The target is a bacterial DUF1330 domain-containing protein.

Target sequence: MTAYISITREKTRDPELFEEYKSKVRSTLAAYGAVILANQGRHDVLEGAPTEGVVLLKFSTYDDALAWYHSEAYQSVSVPRLQGSDHRYVIFDGMDGS

Starting nanobody, numbered sequentially along the chain: QVQLQESGGGLVQAGGSLRLSCTVSGRISSSAPLGWFRQAAGKGREFVAAMVWSGGYTYHTDSVKGRFTISKDSAKNTMYLQMNSLKPEDTAVYYCAHSPRPLGPLLPKFYDNWGQGTQVTVSS

Folding the sequences together gives this model.
Amino acid sequence: MTAYISITREKTRDPELFEEYKSKVRSTLAAYGAVILANQGRHDVLEGAPTEGVVLLKFSTYDDALAWYHSEAYQSVSVPRLQGSDHRYVIFDGMDGS
Amino acid sequence: QVQLQESGGGLVQAGGSLRLSCTVSGRISSSAPLGWFRQAAGKGREFVAAMVWSGGYTYHTDSVKGRFTISKDSAKNTMYLQMNSLKPEDTAVYYCAHSPRPLGPLLPKFYDNWGQGTQVTVSS
């Protein structure tokens, strides 16, 4: 079943650390078959807390999404992101659109 | 109110081995990170290895890959660090740590609970 990770950037405390993360994150995705569907484009918050940016990732399976998030490669490049910004990550199943 | 207690430190010659143990009091949630950090004299705490309690995810800093192995015994609520091929550069106080949140296993700031530390000294 196709799975997704939605990522909302809630607060950026150190833009240089976030840019360091962004420069490295794409290289961690290919081994897990990830497809970037949205990446910090135009957005509007219609309800709820402010969000500075939105990313949507697609994976062939839920387990591939989990394996990417927990991979040593991804967790290592995430250090500056965690030091300089706050995000919400949600992994979820898609619908079977076969 | 999770408490951690390290054991297994000591003096060892370069090339030798030690196994550190970290016993955790209380329940460890399945997504909780547990980690090993070390602090050499005059330095800050540095990441050594970590695990997510379930799921088999483990992490090691580059300088210990192939030499150190993190593992657990769930029945004993205990995490281990098997340290092989020890070098003088591995000399430090080793701490185990626990985070109640499922993020940041490589970063000490996300760990809320820390052990008292155990000294590892590697002589040349």

All structures and binding outcomes here are computational predictions, and none has been measured.

Candidate 1 alters the binder by L107->V. Its predicted grip on the target stays about as it was. In CDR3, L107 lies against the target's helical residues V79, L82 and Q83. The shorter valine keeps V79 and L82 but loses Q83, while the binder's L103 settles against L82. A smaller hydrophobic side chain seems adequate here, but the starting design remains the baseline.

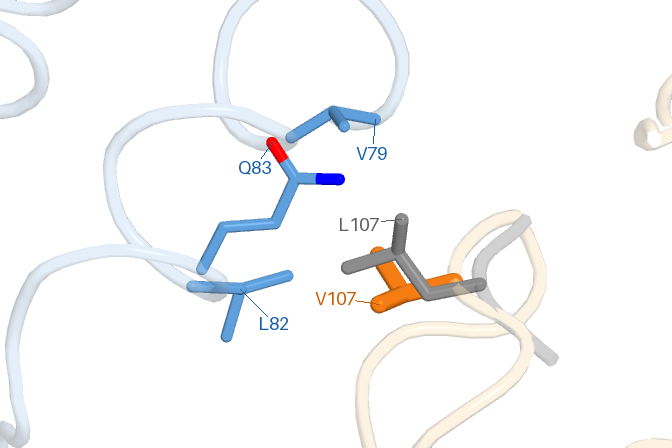
L107->V beside target V79, L82 and Q83, with the old side chain in gray, the new one in orange and target residues in blue, as in the other close-ups. Throughout, dashed lines are the polar contacts of just the one model drawn; the description keeps to bonds found in a majority of the models.

In candidate 2, Y57->Q + P102->A + F110->L, the modelled bond with the target is far weaker than in the baseline. Y57 in CDR2 normally rests on target H70, and in CDR3, P102 grazes target Y69 while F110 covers target L82. With all three rings gone, the binder has no reliable placement. Lost packing is a plausible cause, though no single change can be blamed.

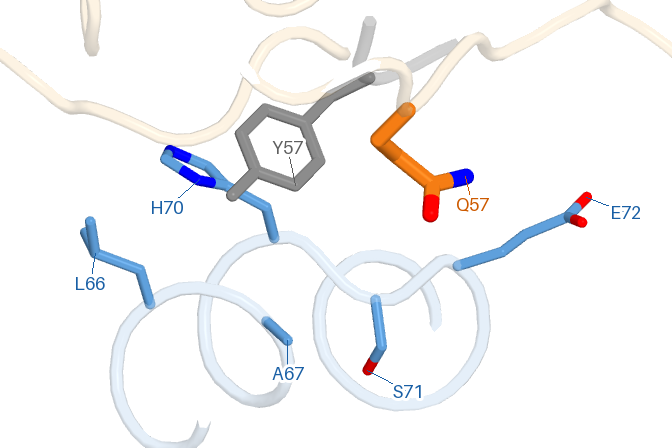
Y57->Q near target L66, A67, H70, S71 and E72.

Scoring candidate 3, F110->L alone, suggests poorer binding to the target. Leucine still meets target L82, and the binder gains contacts from V52 to target H70 and from Y57 to target L66. The contacts therefore do not explain the decline, although the broad phenylalanine ring may cover L82 better. F110 stays.

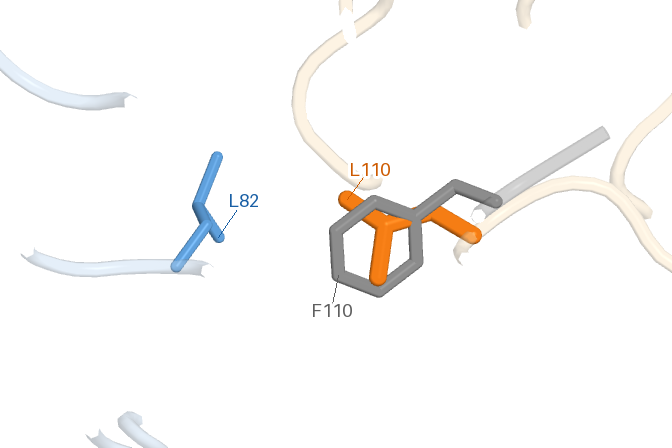
F110->L next to target L82.

Re: L106->G, candidate 4 is predicted to bind the target much more loosely. L106 in CDR3 spreads across target Q75, S76 and V79, about a turn of helix. Glycine leaves no side chain to cover that surface and makes the loop more flexible. Either effect could explain why the binder no longer finds a definite position.

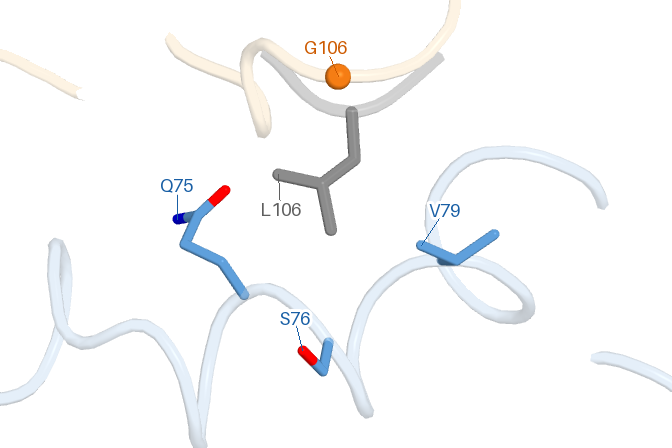
L106->G facing target Q75, S76 and V79.

Candidate 5 modifies the binder by P105->A. Its computed grip loosens sharply. P105 sits against target Q75, whereas the alanine variant cannot be placed with confidence. Proline both supplies a packing surface and restricts the backbone, so its ring may help hold this stretch of CDR3 in the shape that fits the helix.

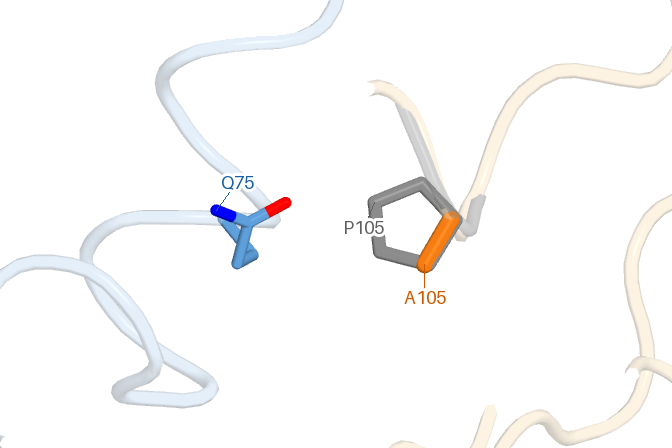
P105->A beside target Q75.

In candidate 6, L106->V, the predicted bond is much weaker than in the baseline. Valine is still hydrophobic, yet no dependable arrangement replaces leucine's fit over target Q75, S76 and V79. It is shorter and branches closer to the backbone, so this position probably needs leucine's reach and shape. The same substitution was tolerated next door at 107.

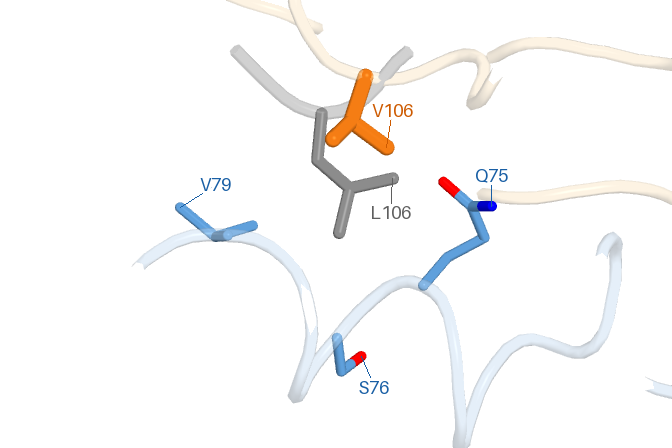
L106->V with target Q75, S76 and V79.

Scoring candidate 7, L103->R + L106->G + L107->K, suggests far poorer binding. L103 only brushes target Y69 and L82, but L106 and L107 together cover the helix from target Q75 to Q83. The variant's position is unresolved. Since L106->G is already very damaging alone, this result says little about the two added positive charges.

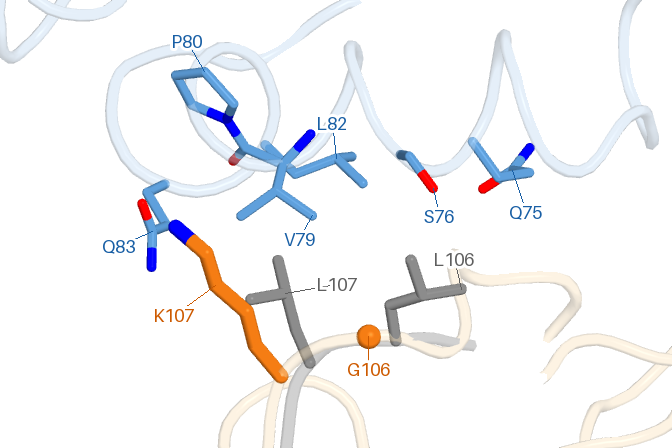
L107->K and L106->G laid onto the earlier design's pose, near target Q75, S76, V79, P80, L82 and Q83.

Re: Y59->N + P102->F + F110->Y, candidate 8 is expected to bind much more loosely. Y59 in CDR2 hydrogen-bonds to the backbone of target H70 and lies against H70, E72 and Q75. Asparagine is probably too short to do both jobs. The other changes add bulk near target Y69 and a hydroxyl near target L82. No convincing complex emerges, and the three effects cannot be separated.

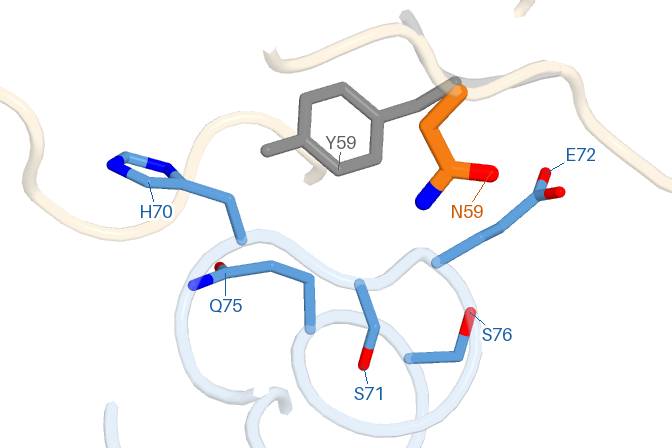
Y59->N laid onto the earlier design's pose, near target H70, S71, E72, Q75 and S76.

Candidate 9 changes the binder by G104->M. Its modelled hold on the target weakens greatly. G104 in CDR3 makes only glancing contact with target Q75 and L82, and with methionine the docking becomes uncertain. There may be no room for a side chain, or the loop may need a backbone bend that glycine adopts most easily.

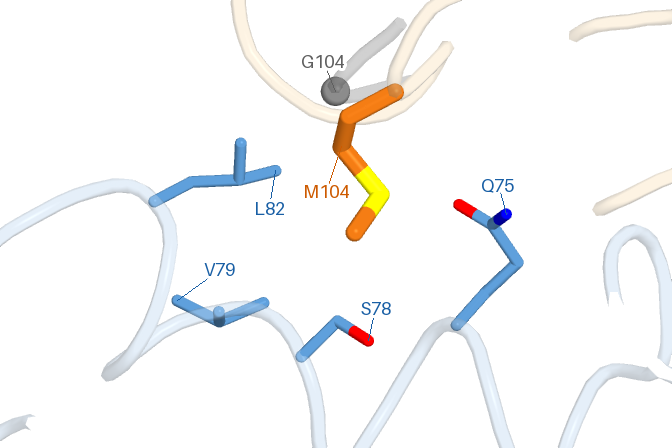
G104->M among target Q75, S78, V79 and L82.

In candidate 10, Y59->Q, the computed bond is far weaker than in the baseline. Glutamine can form hydrogen bonds, but it lacks the flat ring that tyrosine sets against target H70, E72 and Q75, and no trustworthy binding geometry is found. This position appears to need the ring together with a polar group able to reach the H70 backbone.

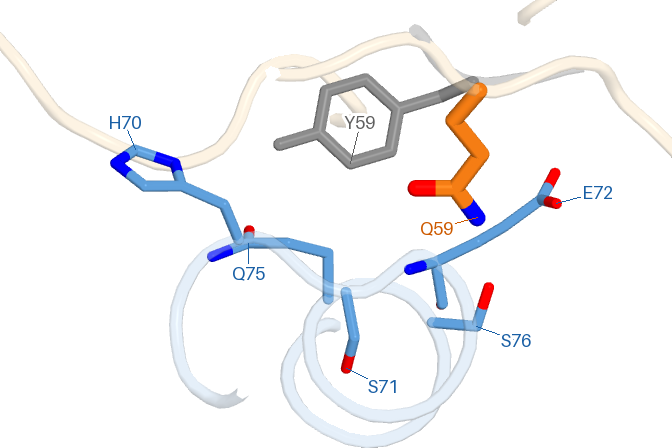
Y59->Q laid onto the earlier design's pose, beside target H70, S71, E72, Q75 and S76.

Scoring candidate 11, L107->R, suggests much poorer binding. Leucine's contacts with target V79, L82 and Q83 give way to an ill-defined complex. Burying a charge against the nonpolar V79 and L82 is likely to be costly. The binder's nearby K109 also already sits close to the target's R13, so more positive charge may be unwelcome.

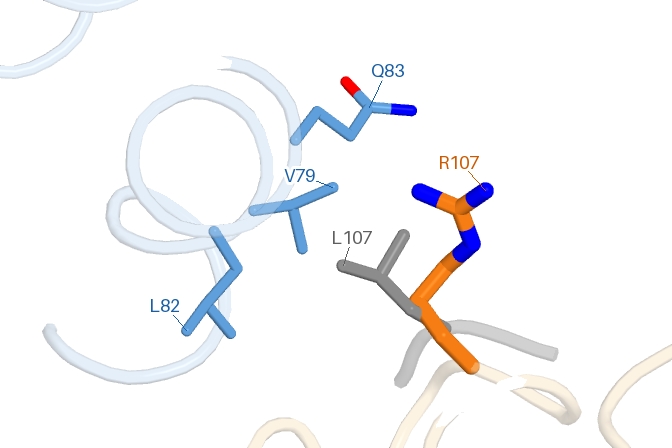
L107->R against target V79, L82 and Q83.

Re: Y59->R + L106->I + L107->I, candidate 12 is predicted to bind far more loosely. Arginine might in principle pair with target E72, but it gives up the tyrosine's ring and its link to the target H70 backbone. The isoleucines keep CDR3 hydrophobic while reshaping its fit around target V79. The binder ends up with no settled orientation, and which change matters most is unknown.

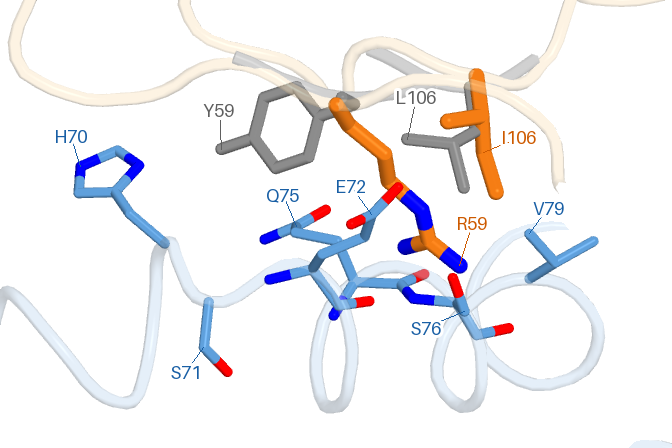
Y59->R and L106->I laid onto the earlier design's pose, near target H70, S71, E72, Q75, S76 and V79.

Candidate 13 alters the binder by L107->H. Its predicted grip slackens severely. A rigid, polar ring replaces the leucine on target V79, L82 and Q83, and the placement becomes doubtful. Histidine is mostly neutral, so charge is unlikely to be the whole problem at 107. Taken with valine and arginine, it suggests that the patch prefers a compact aliphatic side chain.

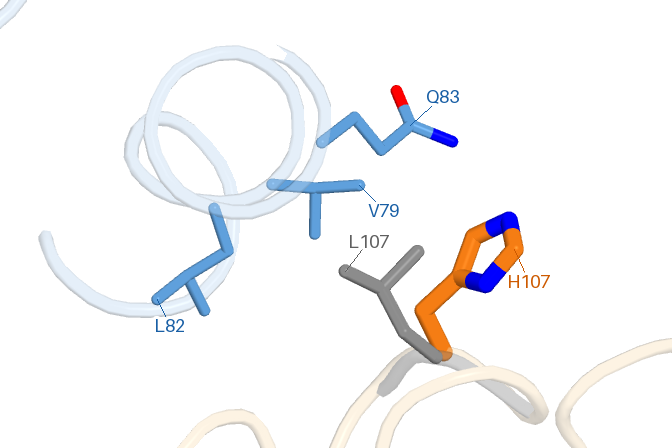
L107->H by target V79, L82 and Q83.

In candidate 14, S31->T + P33->A + S54->G, the modelled bond with the target is stronger than in the baseline. Positions 31 and 33 are in CDR1 and 54 is in CDR2, and none touches the target consistently before or after. Elsewhere, the binder's P102 now rests on target H70, and its Y57 reaches target A67 as well as H70. The effect is probably indirect, perhaps through how the loops settle together, and cannot be assigned to one change. All three are carried into the new baseline.

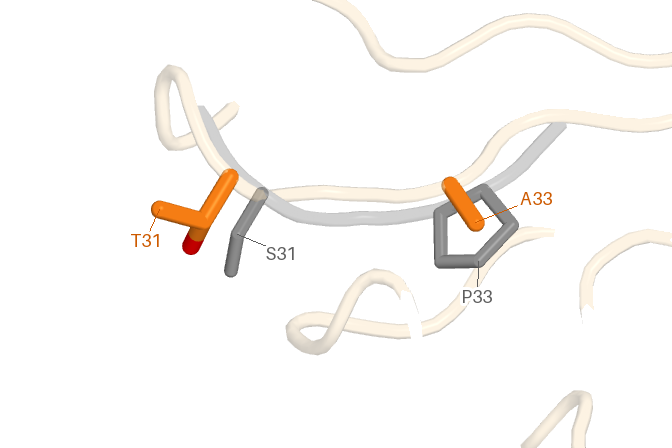
S31->T and P33->A, with no target residue close enough to be drawn.

Scoring candidate 15, Y57->W + Y59->W + P105->H, suggests far poorer binding than the new baseline. The tyrosines lie on either side of position 58 and share target H70, while P105 meets target Q75. Tryptophan keeps the aromatic character but is bulkier and lacks the hydroxyl, and histidine removes proline's backbone restraint. No credible fit results. Crowding or a reshaped loop could be responsible, and the changes cannot be judged individually.

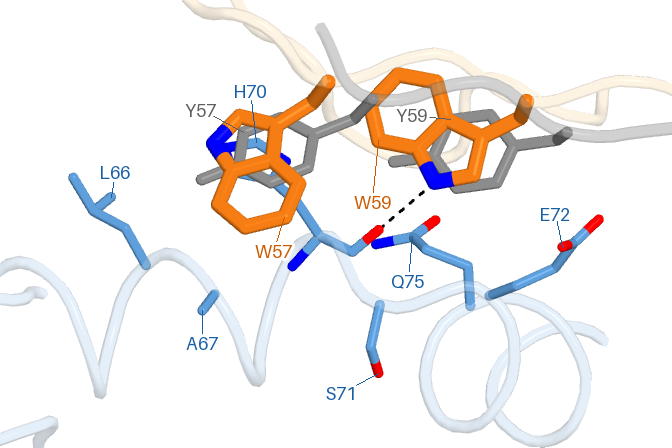
Y59->W and Y57->W around target L66, A67, H70, S71, E72 and Q75.

Re: P102->N, candidate 16 is expected to bind more loosely. Asparagine keeps proline's contact with target H70 and even adds a hydrogen bond to it, so the contacts alone do not account for the result. Proline's stiffening of CDR3 may be worth more than a hydrogen bond that must compete with water. P102 is retained.

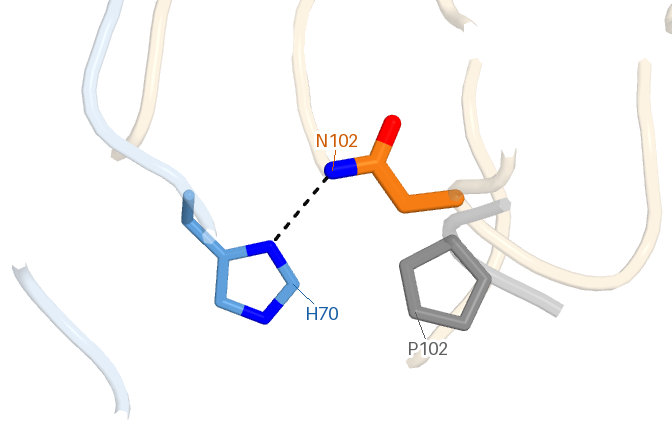
P102->N next to target H70.

Candidate 17 modifies the binder by L103->Q. Its computed grip on the target tightens. Leucine at this CDR3 position only skims target Y69 and L82, whereas glutamine lies properly against L82. Its methylene groups may supply the packing while its amide stays in water, which would suit the edge of a hydrophobic patch. The change joins the baseline.

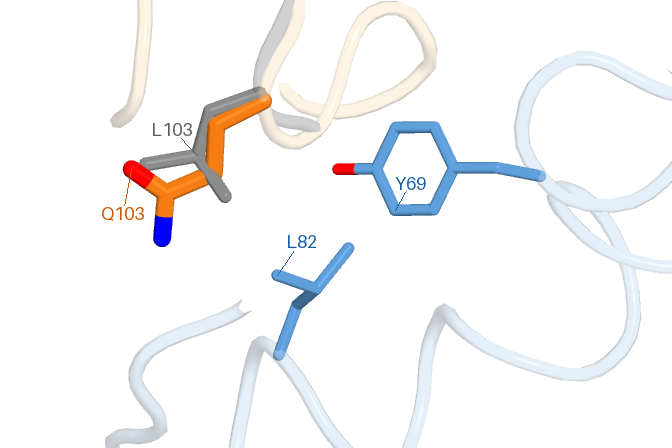
L103->Q near target Y69 and L82.

In candidate 18, G104->Q, the predicted bond is much weaker than in the baseline. Glycine's light touch on target Q75 and L82 is replaced by a complex too uncertain to interpret. Polar glutamine fares like nonpolar methionine, which points to limited space or backbone geometry more than to polarity. G104 stays.

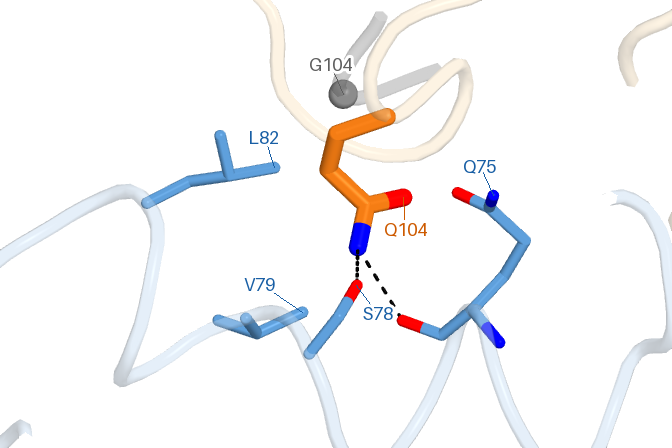
G104->Q among target Q75, S78, V79 and L82.

The best design overall is candidate 17, carrying S31->T + P33->A + S54->G + L103->Q. It is predicted to bind far better than the starting nanobody, and its modelled interface is confident.

Final sequence: QVQLQESGGGLVQAGGSLRLSCTVSGRISSTAALGWFRQAAGKGREFVAAMVWGGGYTYHTDSVKGRFTISKDSAKNTMYLQMNSLKPEDTAVYYCAHSPRPQGPLLPKFYDNWGQGTQVTVSS

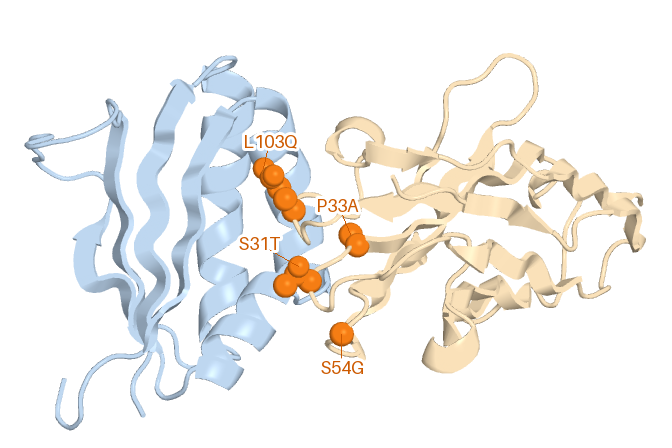
The whole final complex, with the target in pale blue, the binder in pale orange and the side chains that differ from the start as orange spheres.

The predictions favor a binder that covers two neighboring areas of the target's helical surface. Around target H70, the binder packs V52, Y57, Y59 and P102. Tyrosine is preferred at 59, where it joins a hydrogen bond to the H70 backbone with ring contacts to target H70, E72 and Q75. Proline is preferred over asparagine at 102, and the framework's K65 supplies a positive partner for target E72.

Along target Q75, V79, L82 and Q83, the predictions favor a closely shaped, mostly nonpolar CDR3, with glycine at 104, proline at 105, leucine at 106, leucine or valine at 107 and phenylalanine at 110. Glutamine suits 103, beside target L82. The binder's K109 hydrogen-bonds to the L82 backbone despite lying near the like-charged target R13, and no alternative was tried there.

The computed results argue against long side chains at 104, alanine at 105, shorter residues at 106 or 110, charged or polar ones at 107, and trading the ring at 59 for an amide. They favor preserving this core, with gains coming from the rim of the interface and from loop positions that make no steady contact with the target.